Designing a minibinder against an Exiguobacterium DUF4375 protein

The target is a DUF4375 domain-containing protein from Exiguobacterium.

Target sequence: MHIQTFIFLENEQKHVNITEQDRIQVYIQQKEDWLEDGFLNLDGTISFTQNGIMQGADHSDELAPLWQYYADALKNCLEDGSATFYFPNTPIEVCFKKISENRFSLTIDQEEAVYDTSDFIQAFKQAALSFHQLVEIISDKKYEDDLLEKIESLSQ

Starting binder sequence: SMSALEVISIASSLFMAGRRDEARELVRRYMLGGFDAEAFQRDAFLYIPAVLKELGYDPEEAKRLIKSFFRTVESGVSEARKEKAQ

Folding the sequences together gives this model.
Amino acid sequence: MHIQTFIFLENEQKHVNITEQDRIQVYIQQKEDWLEDGFLNLDGTISFTQNGIMQGADHSDELAPLWQYYADALKNCLEDGSATFYFPNTPIEVCFKKISENRFSLTIDQEEAVYDTSDFIQAFKQAALSFHQLVEIISDKKYEDDLLEKIESLSQ
Amino acid sequence: SMSALEVISIASSLFMAGRRDEARELVRRYMLGGFDAEAFQRDAFLYIPAVLKELGYDPEEAKRLIKSFFRTVESGVSEARKEKAQ
């Protein structure tokens, strides 16, 4: 079970995993317009992979609100049994639906996969923390949100 | 009272005319009236792309306009939520 964040590098016109730190550091130093009217200029994808099946990698959008929407939806699914949202700027529907205490489904643009709840939460928290740390570096700690608070409130 | 589509139509017209502060203020006022923000976004996704396509915008320019419009909407929603929390 892996959850990965890719950022879109405008100068190369391609997506790069946030774990490629040397490459990202070069890009960070070259780009000057990270914040615009309080919005973070950081586009990319979030992928969810289990058993060789990947979801989400084809759908790029603004990463900061997308992470927020996924965190809210996961929390609401765990508490209420389901949650639905649209991507920030793209008409892509995401649906979380609880199957049992140990399993839920995630549907992204009509592609459904089933996940183990405990494994997904663990991977989700790790990926969200990694994204938060990148944003701190990129924005020189000037961009603030409540992503860490949201992931700390998740069960387990 | 105004429907979500009426607000979306007016806000998008203001935005396209370069009157972004007025579009943001309209959205803020709409959200303070207790309307469903999720339904508003869903209706906007149906309306805005269709209008831009009819106006003949290039698909890439339409994507940029949609992003800028939704950032304006998000600002209005955020302001309304802060006011309700006070």

All structures here are computer models, and the effects on binding are predicted from them rather than measured.

The starting binder is the first baseline, and its Q41, on helix 3, only grazes the target's Y86, F87 and P88. What does the swap Q41→L do?

Prediction: The variant has far lower predicted affinity, so Q41 stays. It cannot be placed reliably on the target, which leaves the cause uncertain, though a polar side chain may suit this spot better than a greasy one.

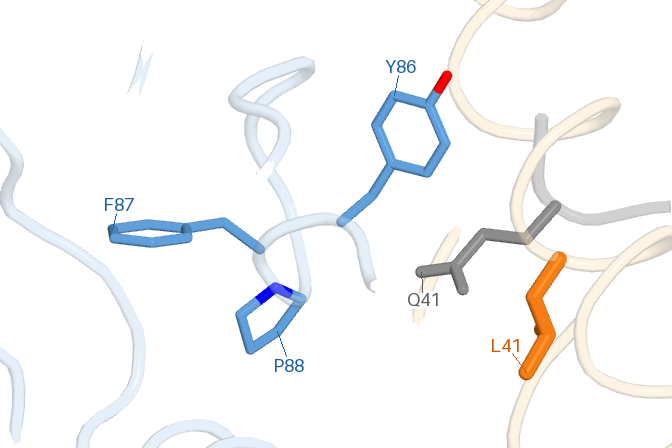
Q41→L laid onto the baseline's pose, with the old side chain gray, the new one orange, and target residues Y86, F87 and P88 blue. Here and below, any dashes link polar atoms that lie close in one sampled model; the text counts only contacts that most of the models share.

One turn along helix 3, the binder's F45 rests against target Y86 and the loop residues N89, T90 and P91. How does F45→N fare?

Prediction: Predicted affinity is lower, and the baseline stands. No dependable binding pose emerges, but a small polar amide is probably a poor match for the tyrosine and proline rings.

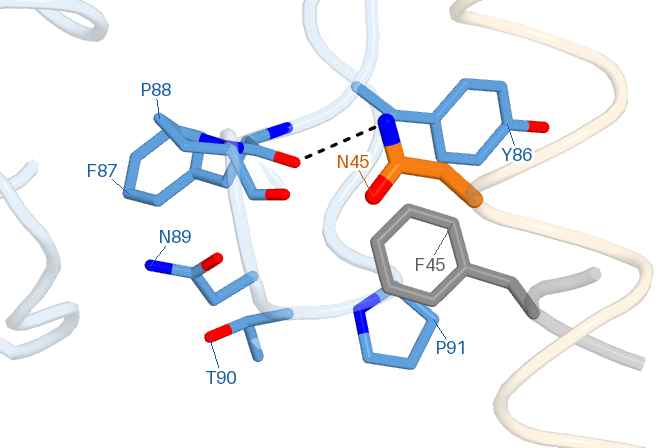
F45→N beside target residues Y86 through P91.

On helix 4, the binder's F70 lightly brushes target P88 and N89. What follows from F70→Q?

Prediction: Far lower predicted affinity rules this swap out, and the modelled complex is too uncertain to interpret. Such light contact does not explain the loss; the ring may also support the binder's own fold.

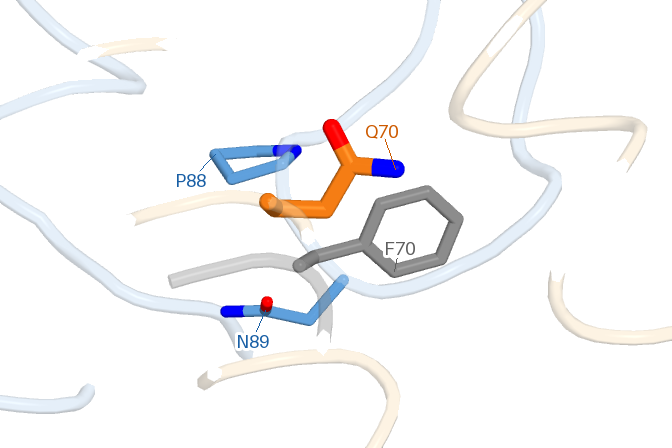
F70→Q near target P88 and N89.

The binder's R71, on helix 4, forms salt bridges with target E36 and E62, lies against F39 and hydrogen-bonds to N41. What happens with R71→N?

Prediction: Predicted affinity is far lower, with no trustworthy pose, and R71 is retained. Asparagine is short and neutral, so it presumably cannot span these acidic loops or complement their charge.

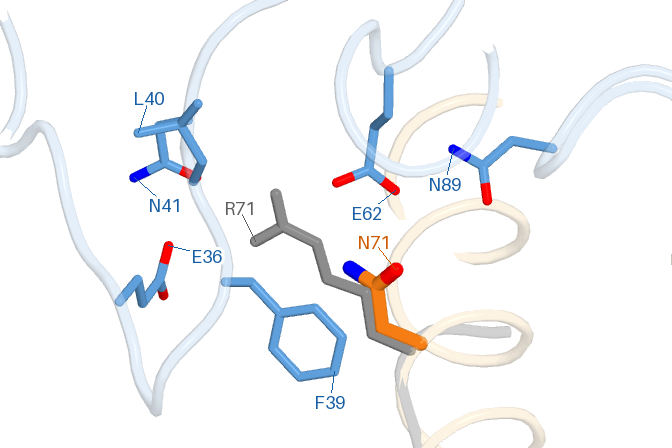
R71→N laid onto the baseline's pose, with target E36, F39, L40, N41, E62 and N89.

Farther along helix 4, the binder's E74 makes only glancing contact with target Y69. What is the effect of E74→R?

Prediction: This variant's predicted affinity is far higher, and it becomes the baseline. R74 forms a salt bridge with target E62 and a hydrogen bond to N89, while binder Q41 gains a hydrogen bond to the backbone of target P88. The likely benefit is that a positive charge replaces a negative one near an acidic surface.

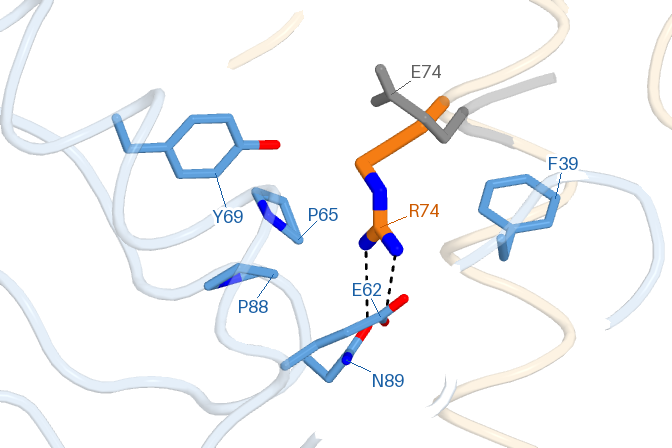
E74→R among target F39, E62, P65, Y69, P88 and N89.

With R74 in place, binder F45 still covers target Y86, N89, T90 and P91. How does F45→V compare?

Prediction: Predicted affinity is about the same, and the swap is not kept. Valine touches the same residues, suggesting that an aromatic ring is unnecessary. Elsewhere, binder I66 gains contact with target N89 as K67 and R74 lose theirs, and R74 meets target P65.

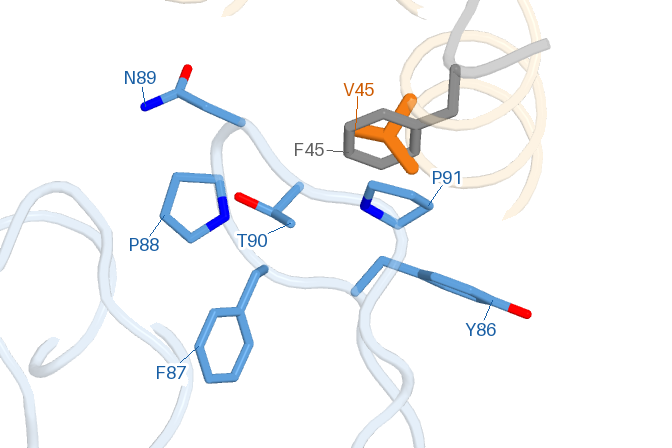
F45→V with target residues Y86 through P91.

In this baseline, binder F70 sits against target N89. What comes of adding a hydroxyl with F70→Y?

Prediction: The result is lower predicted affinity, so F70 remains. Tyrosine still meets N89, and the contacts offer no explanation. Taken with the glutamine variant, this may mean that the position tolerates polar groups poorly.

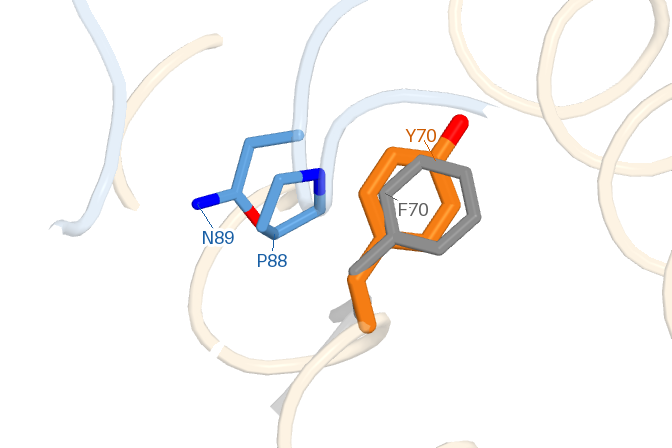
F70→Y beside target P88 and N89.

The binder's E38, on helix 3, leans on Y86 in a target strand. What does E38→L bring?

Prediction: There is little change in predicted affinity, and E38 stays. Leucine spreads across target T84, F85 and Y86, and binder R74 reaches target P65. These gains may be offset as binder Q41 loses its hydrogen bond to target P88 and binder F70 leaves target N89.

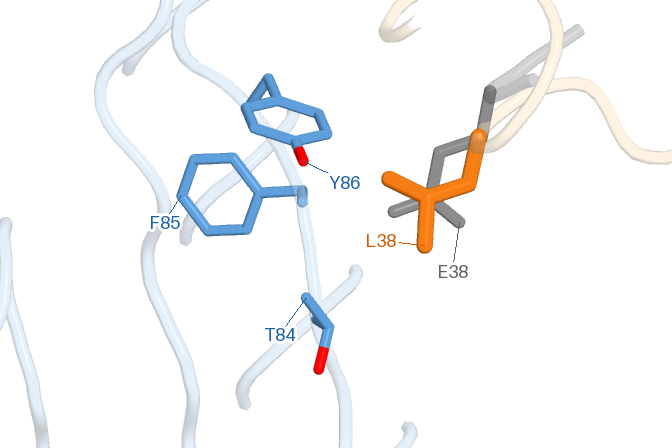
E38→L alongside target T84, F85 and Y86.

Binder Q41 now hydrogen-bonds to the backbone of target F87 and P88. What happens when Q41→N shortens it by one carbon?

Prediction: Predicted affinity holds roughly level, and the baseline is unchanged. The asparagine makes no lasting target contact, binder F70 loses target N89, and binder R74 gains target P65. The hydrogen bonds seem dispensable, so leucine's cost on the earlier baseline may have come from its nonpolar character.

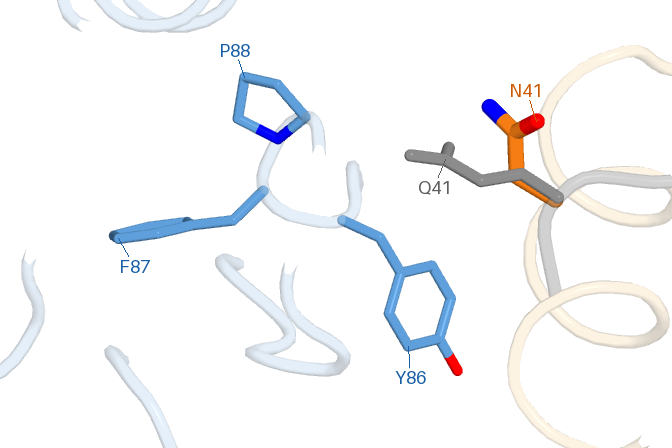
Q41→N near target Y86, F87 and P88.

The ring of binder F45 lies on target Y86, N89, T90 and P91. Where does F45→L leave the design?

Prediction: Leucine gives higher predicted affinity and joins R74 in the new baseline. It keeps the same partners, while binder R74 trades its hydrogen bond to target N89 for contact with P65. Valine made similar contacts without a gain, so the difference may be shape: leucine reaches farther than valine and is more flexible than phenylalanine.

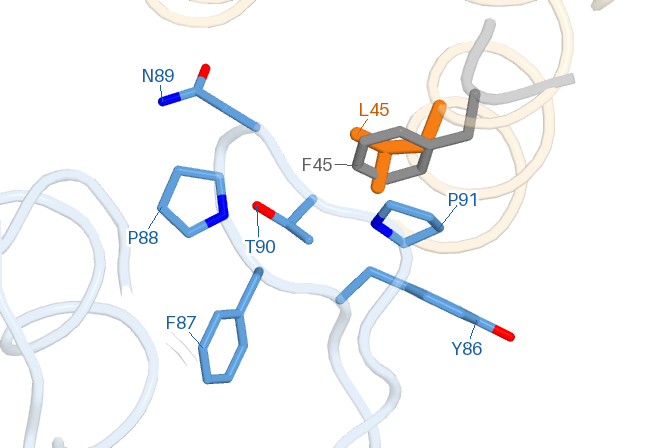
F45→L against target residues Y86 through P91.

The binder's P49, on helix 3, has no consistent contact with the target. How does P49→I turn out?

Prediction: Predicted affinity is lower, and proline stays. Isoleucine reaches target P91 and binder L46 meets target Y86, but binder L45 loses P91 and Q41 loses its hydrogen bonds to the target backbone. Binder E38 also comes close to the like-charged target D72. Replacing proline may reshape the helix and shift how it sits.

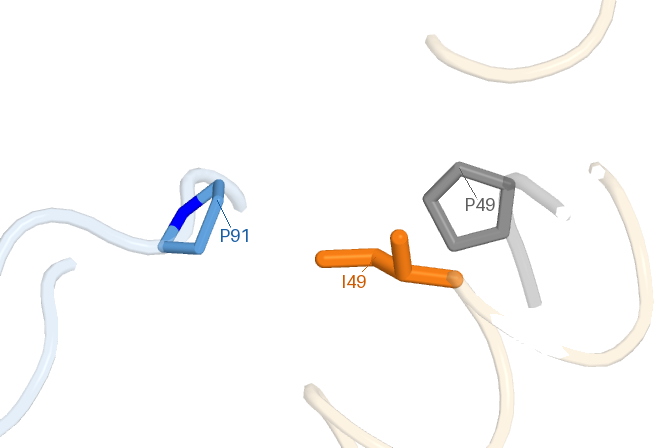
P49→I next to target P91.

Binder R71 pairs with target E36 and E62, contacts F39, and hydrogen-bonds to N41 and the backbone of L40. What does R71→V do?

Prediction: With valine, predicted affinity is lower, and the swap is dropped. V71 touches only target G38 and F39. Binder R64 picks up a salt bridge to target E36, and binder K67 exchanges target N89 for F39, but these changes apparently cannot replace the polar network of R71.

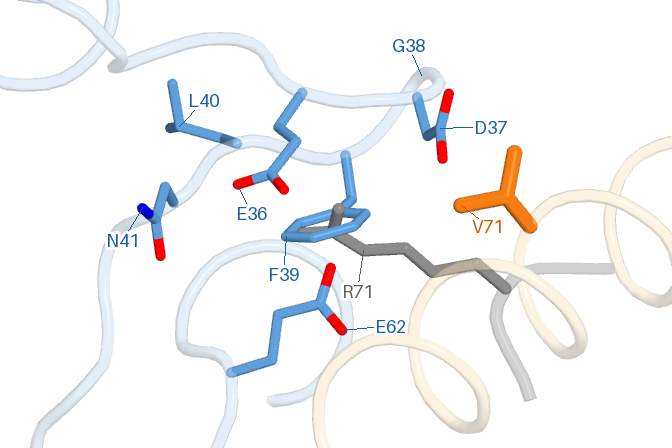
R71→V with target residues E36 through N41 and E62.

On helix 4, the binder's I66 just skims target N89. What is the outcome of I66→Y?

Prediction: The variant comes out lower in predicted affinity and is set aside. Tyrosine also only skims N89. Binder R74 regains its hydrogen bond to that residue, but binder Q41 loses its bonds to target F87 and P88, perhaps because the larger ring disturbs the packing of the helices.

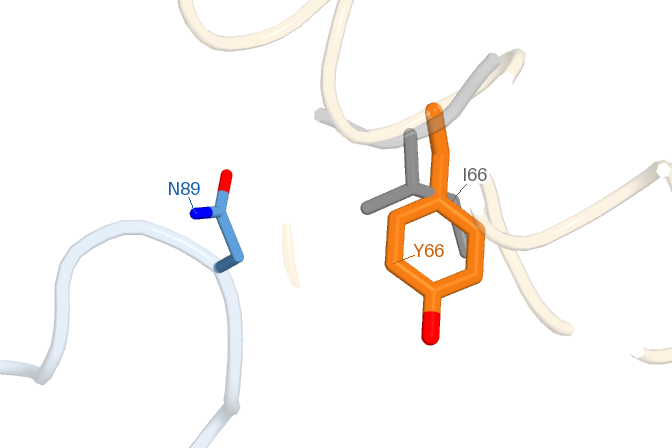
I66→Y near target N89.

Binder R71 lies against the aromatic target F39 amid its salt bridges and hydrogen bonds. How does R71→F fare?

Prediction: Predicted affinity is far lower, so arginine remains. The ring contacts target G38 and F39 but makes none of the polar bonds, and binder K67 loses touch with target E62. Since asparagine, valine and phenylalanine all fall short, the site probably depends on arginine's charge and reach.

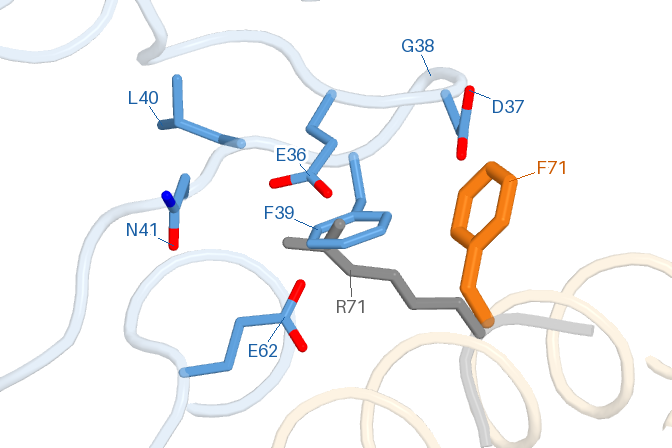
R71→F among target residues E36 through N41 and E62.

The binder's K67, on helix 4, forms a salt bridge with target D43 and touches E62 and N89. What changes with K67→R?

Prediction: Predicted affinity is essentially unchanged, and lysine stays. Arginine preserves the D43 bridge and the E62 contact while giving up N89, so the two positive side chains appear interchangeable here.

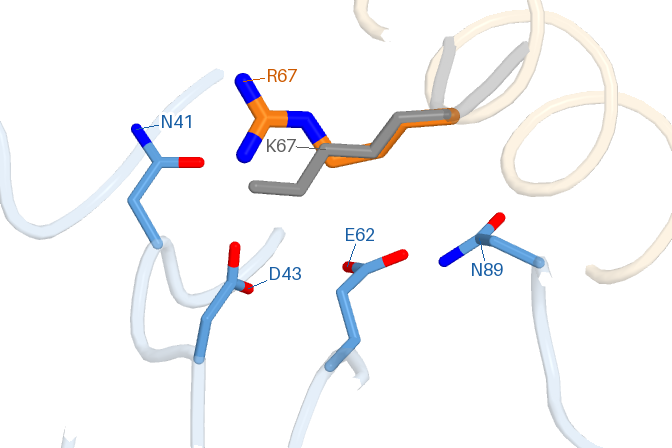
K67→R with target N41, D43, E62 and N89.

Binder R74 pairs with target E62 and rests on P65, in a target helix. What follows from R74→Y?

Prediction: Tyrosine leaves predicted affinity far lower, and the baseline holds. It loses both contacts and merely brushes target Y69. As with the starting glutamate, the likely shortcoming is the lack of a positive charge to meet E62.

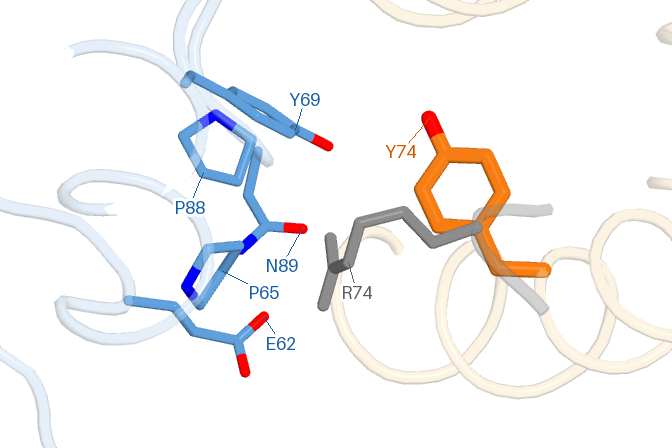
R74→Y beside target E62, P65, Y69, P88 and N89.

In the current baseline, binder E38 contacts target T84. What is the effect of E38→F?

Prediction: Predicted affinity hardly moves, and the swap is not adopted. The ring covers target T84, F85 and Y86, while binder R71 loses its hydrogen bond to the backbone of target L40. As with leucine, covering more of this strand seems to add little.

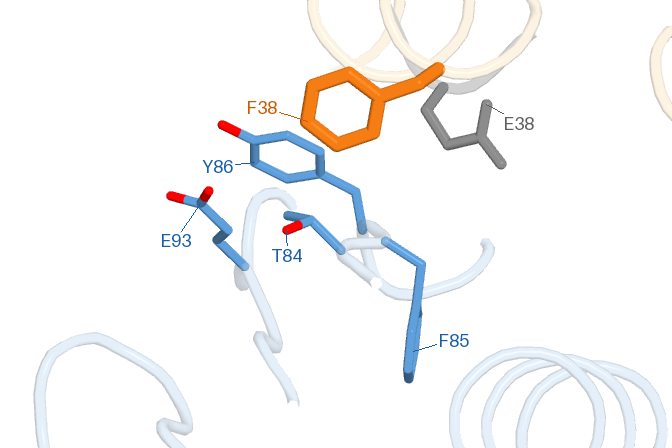
E38→F alongside target T84, F85, Y86 and E93.

Binder K67 bridges to target D43 and lies along E62 and N89. What happens with the short, neutral side chain of K67→S?

Prediction: The variant about matches the baseline in predicted affinity, and K67 is retained. Serine loses the salt bridge and only grazes target E62 and N89. The bridge may contribute little overall, as often happens when charged groups are nearly as well satisfied by water.

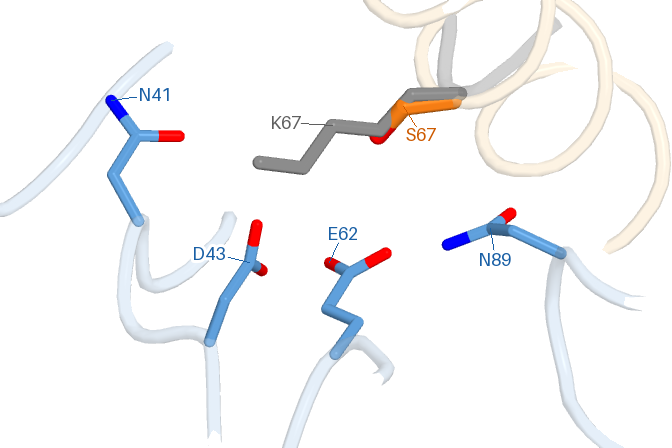
K67→S near target N41, D43, E62 and N89.

The best design overall carries E74→R and F45→L. Its predicted affinity is far higher than that of the start, and its interface is modelled with confidence.

Final binder sequence: SMSALEVISIASSLFMAGRRDEARELVRRYMLGGFDAEAFQRDALLYIPAVLKELGYDPEEAKRLIKSFFRTVRSGVSEARKEKAQ

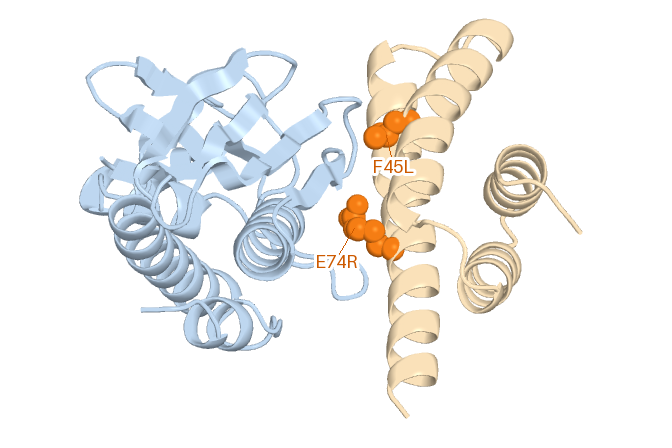
The whole final complex, with the target pale blue, the binder pale orange, and the swapped side chains L45 and R74 as orange spheres.

Against this target, the predictions favor arginines at binder positions 71 and 74 on helix 4. R71 engages the target's E36, F39, L40, N41 and E62, while R74 pairs with E62 and rests on P65. On helix 3, they favor a hydrophobic residue at position 45 to cover target Y86 and the loop from N89 to P91, with leucine the best of those tried. In support, they favor keeping the binder's F70, I66 and P49, and a polar amide at position 41.

Binder positions 38 and 67 tolerate the swaps tried, a reminder that gaining or losing a contact need not change predicted affinity. The predictions argue against neutral replacements for either arginine, a negative charge at 74, polar groups at 45 or 70, leucine at 41, isoleucine at 49 and tyrosine at 66.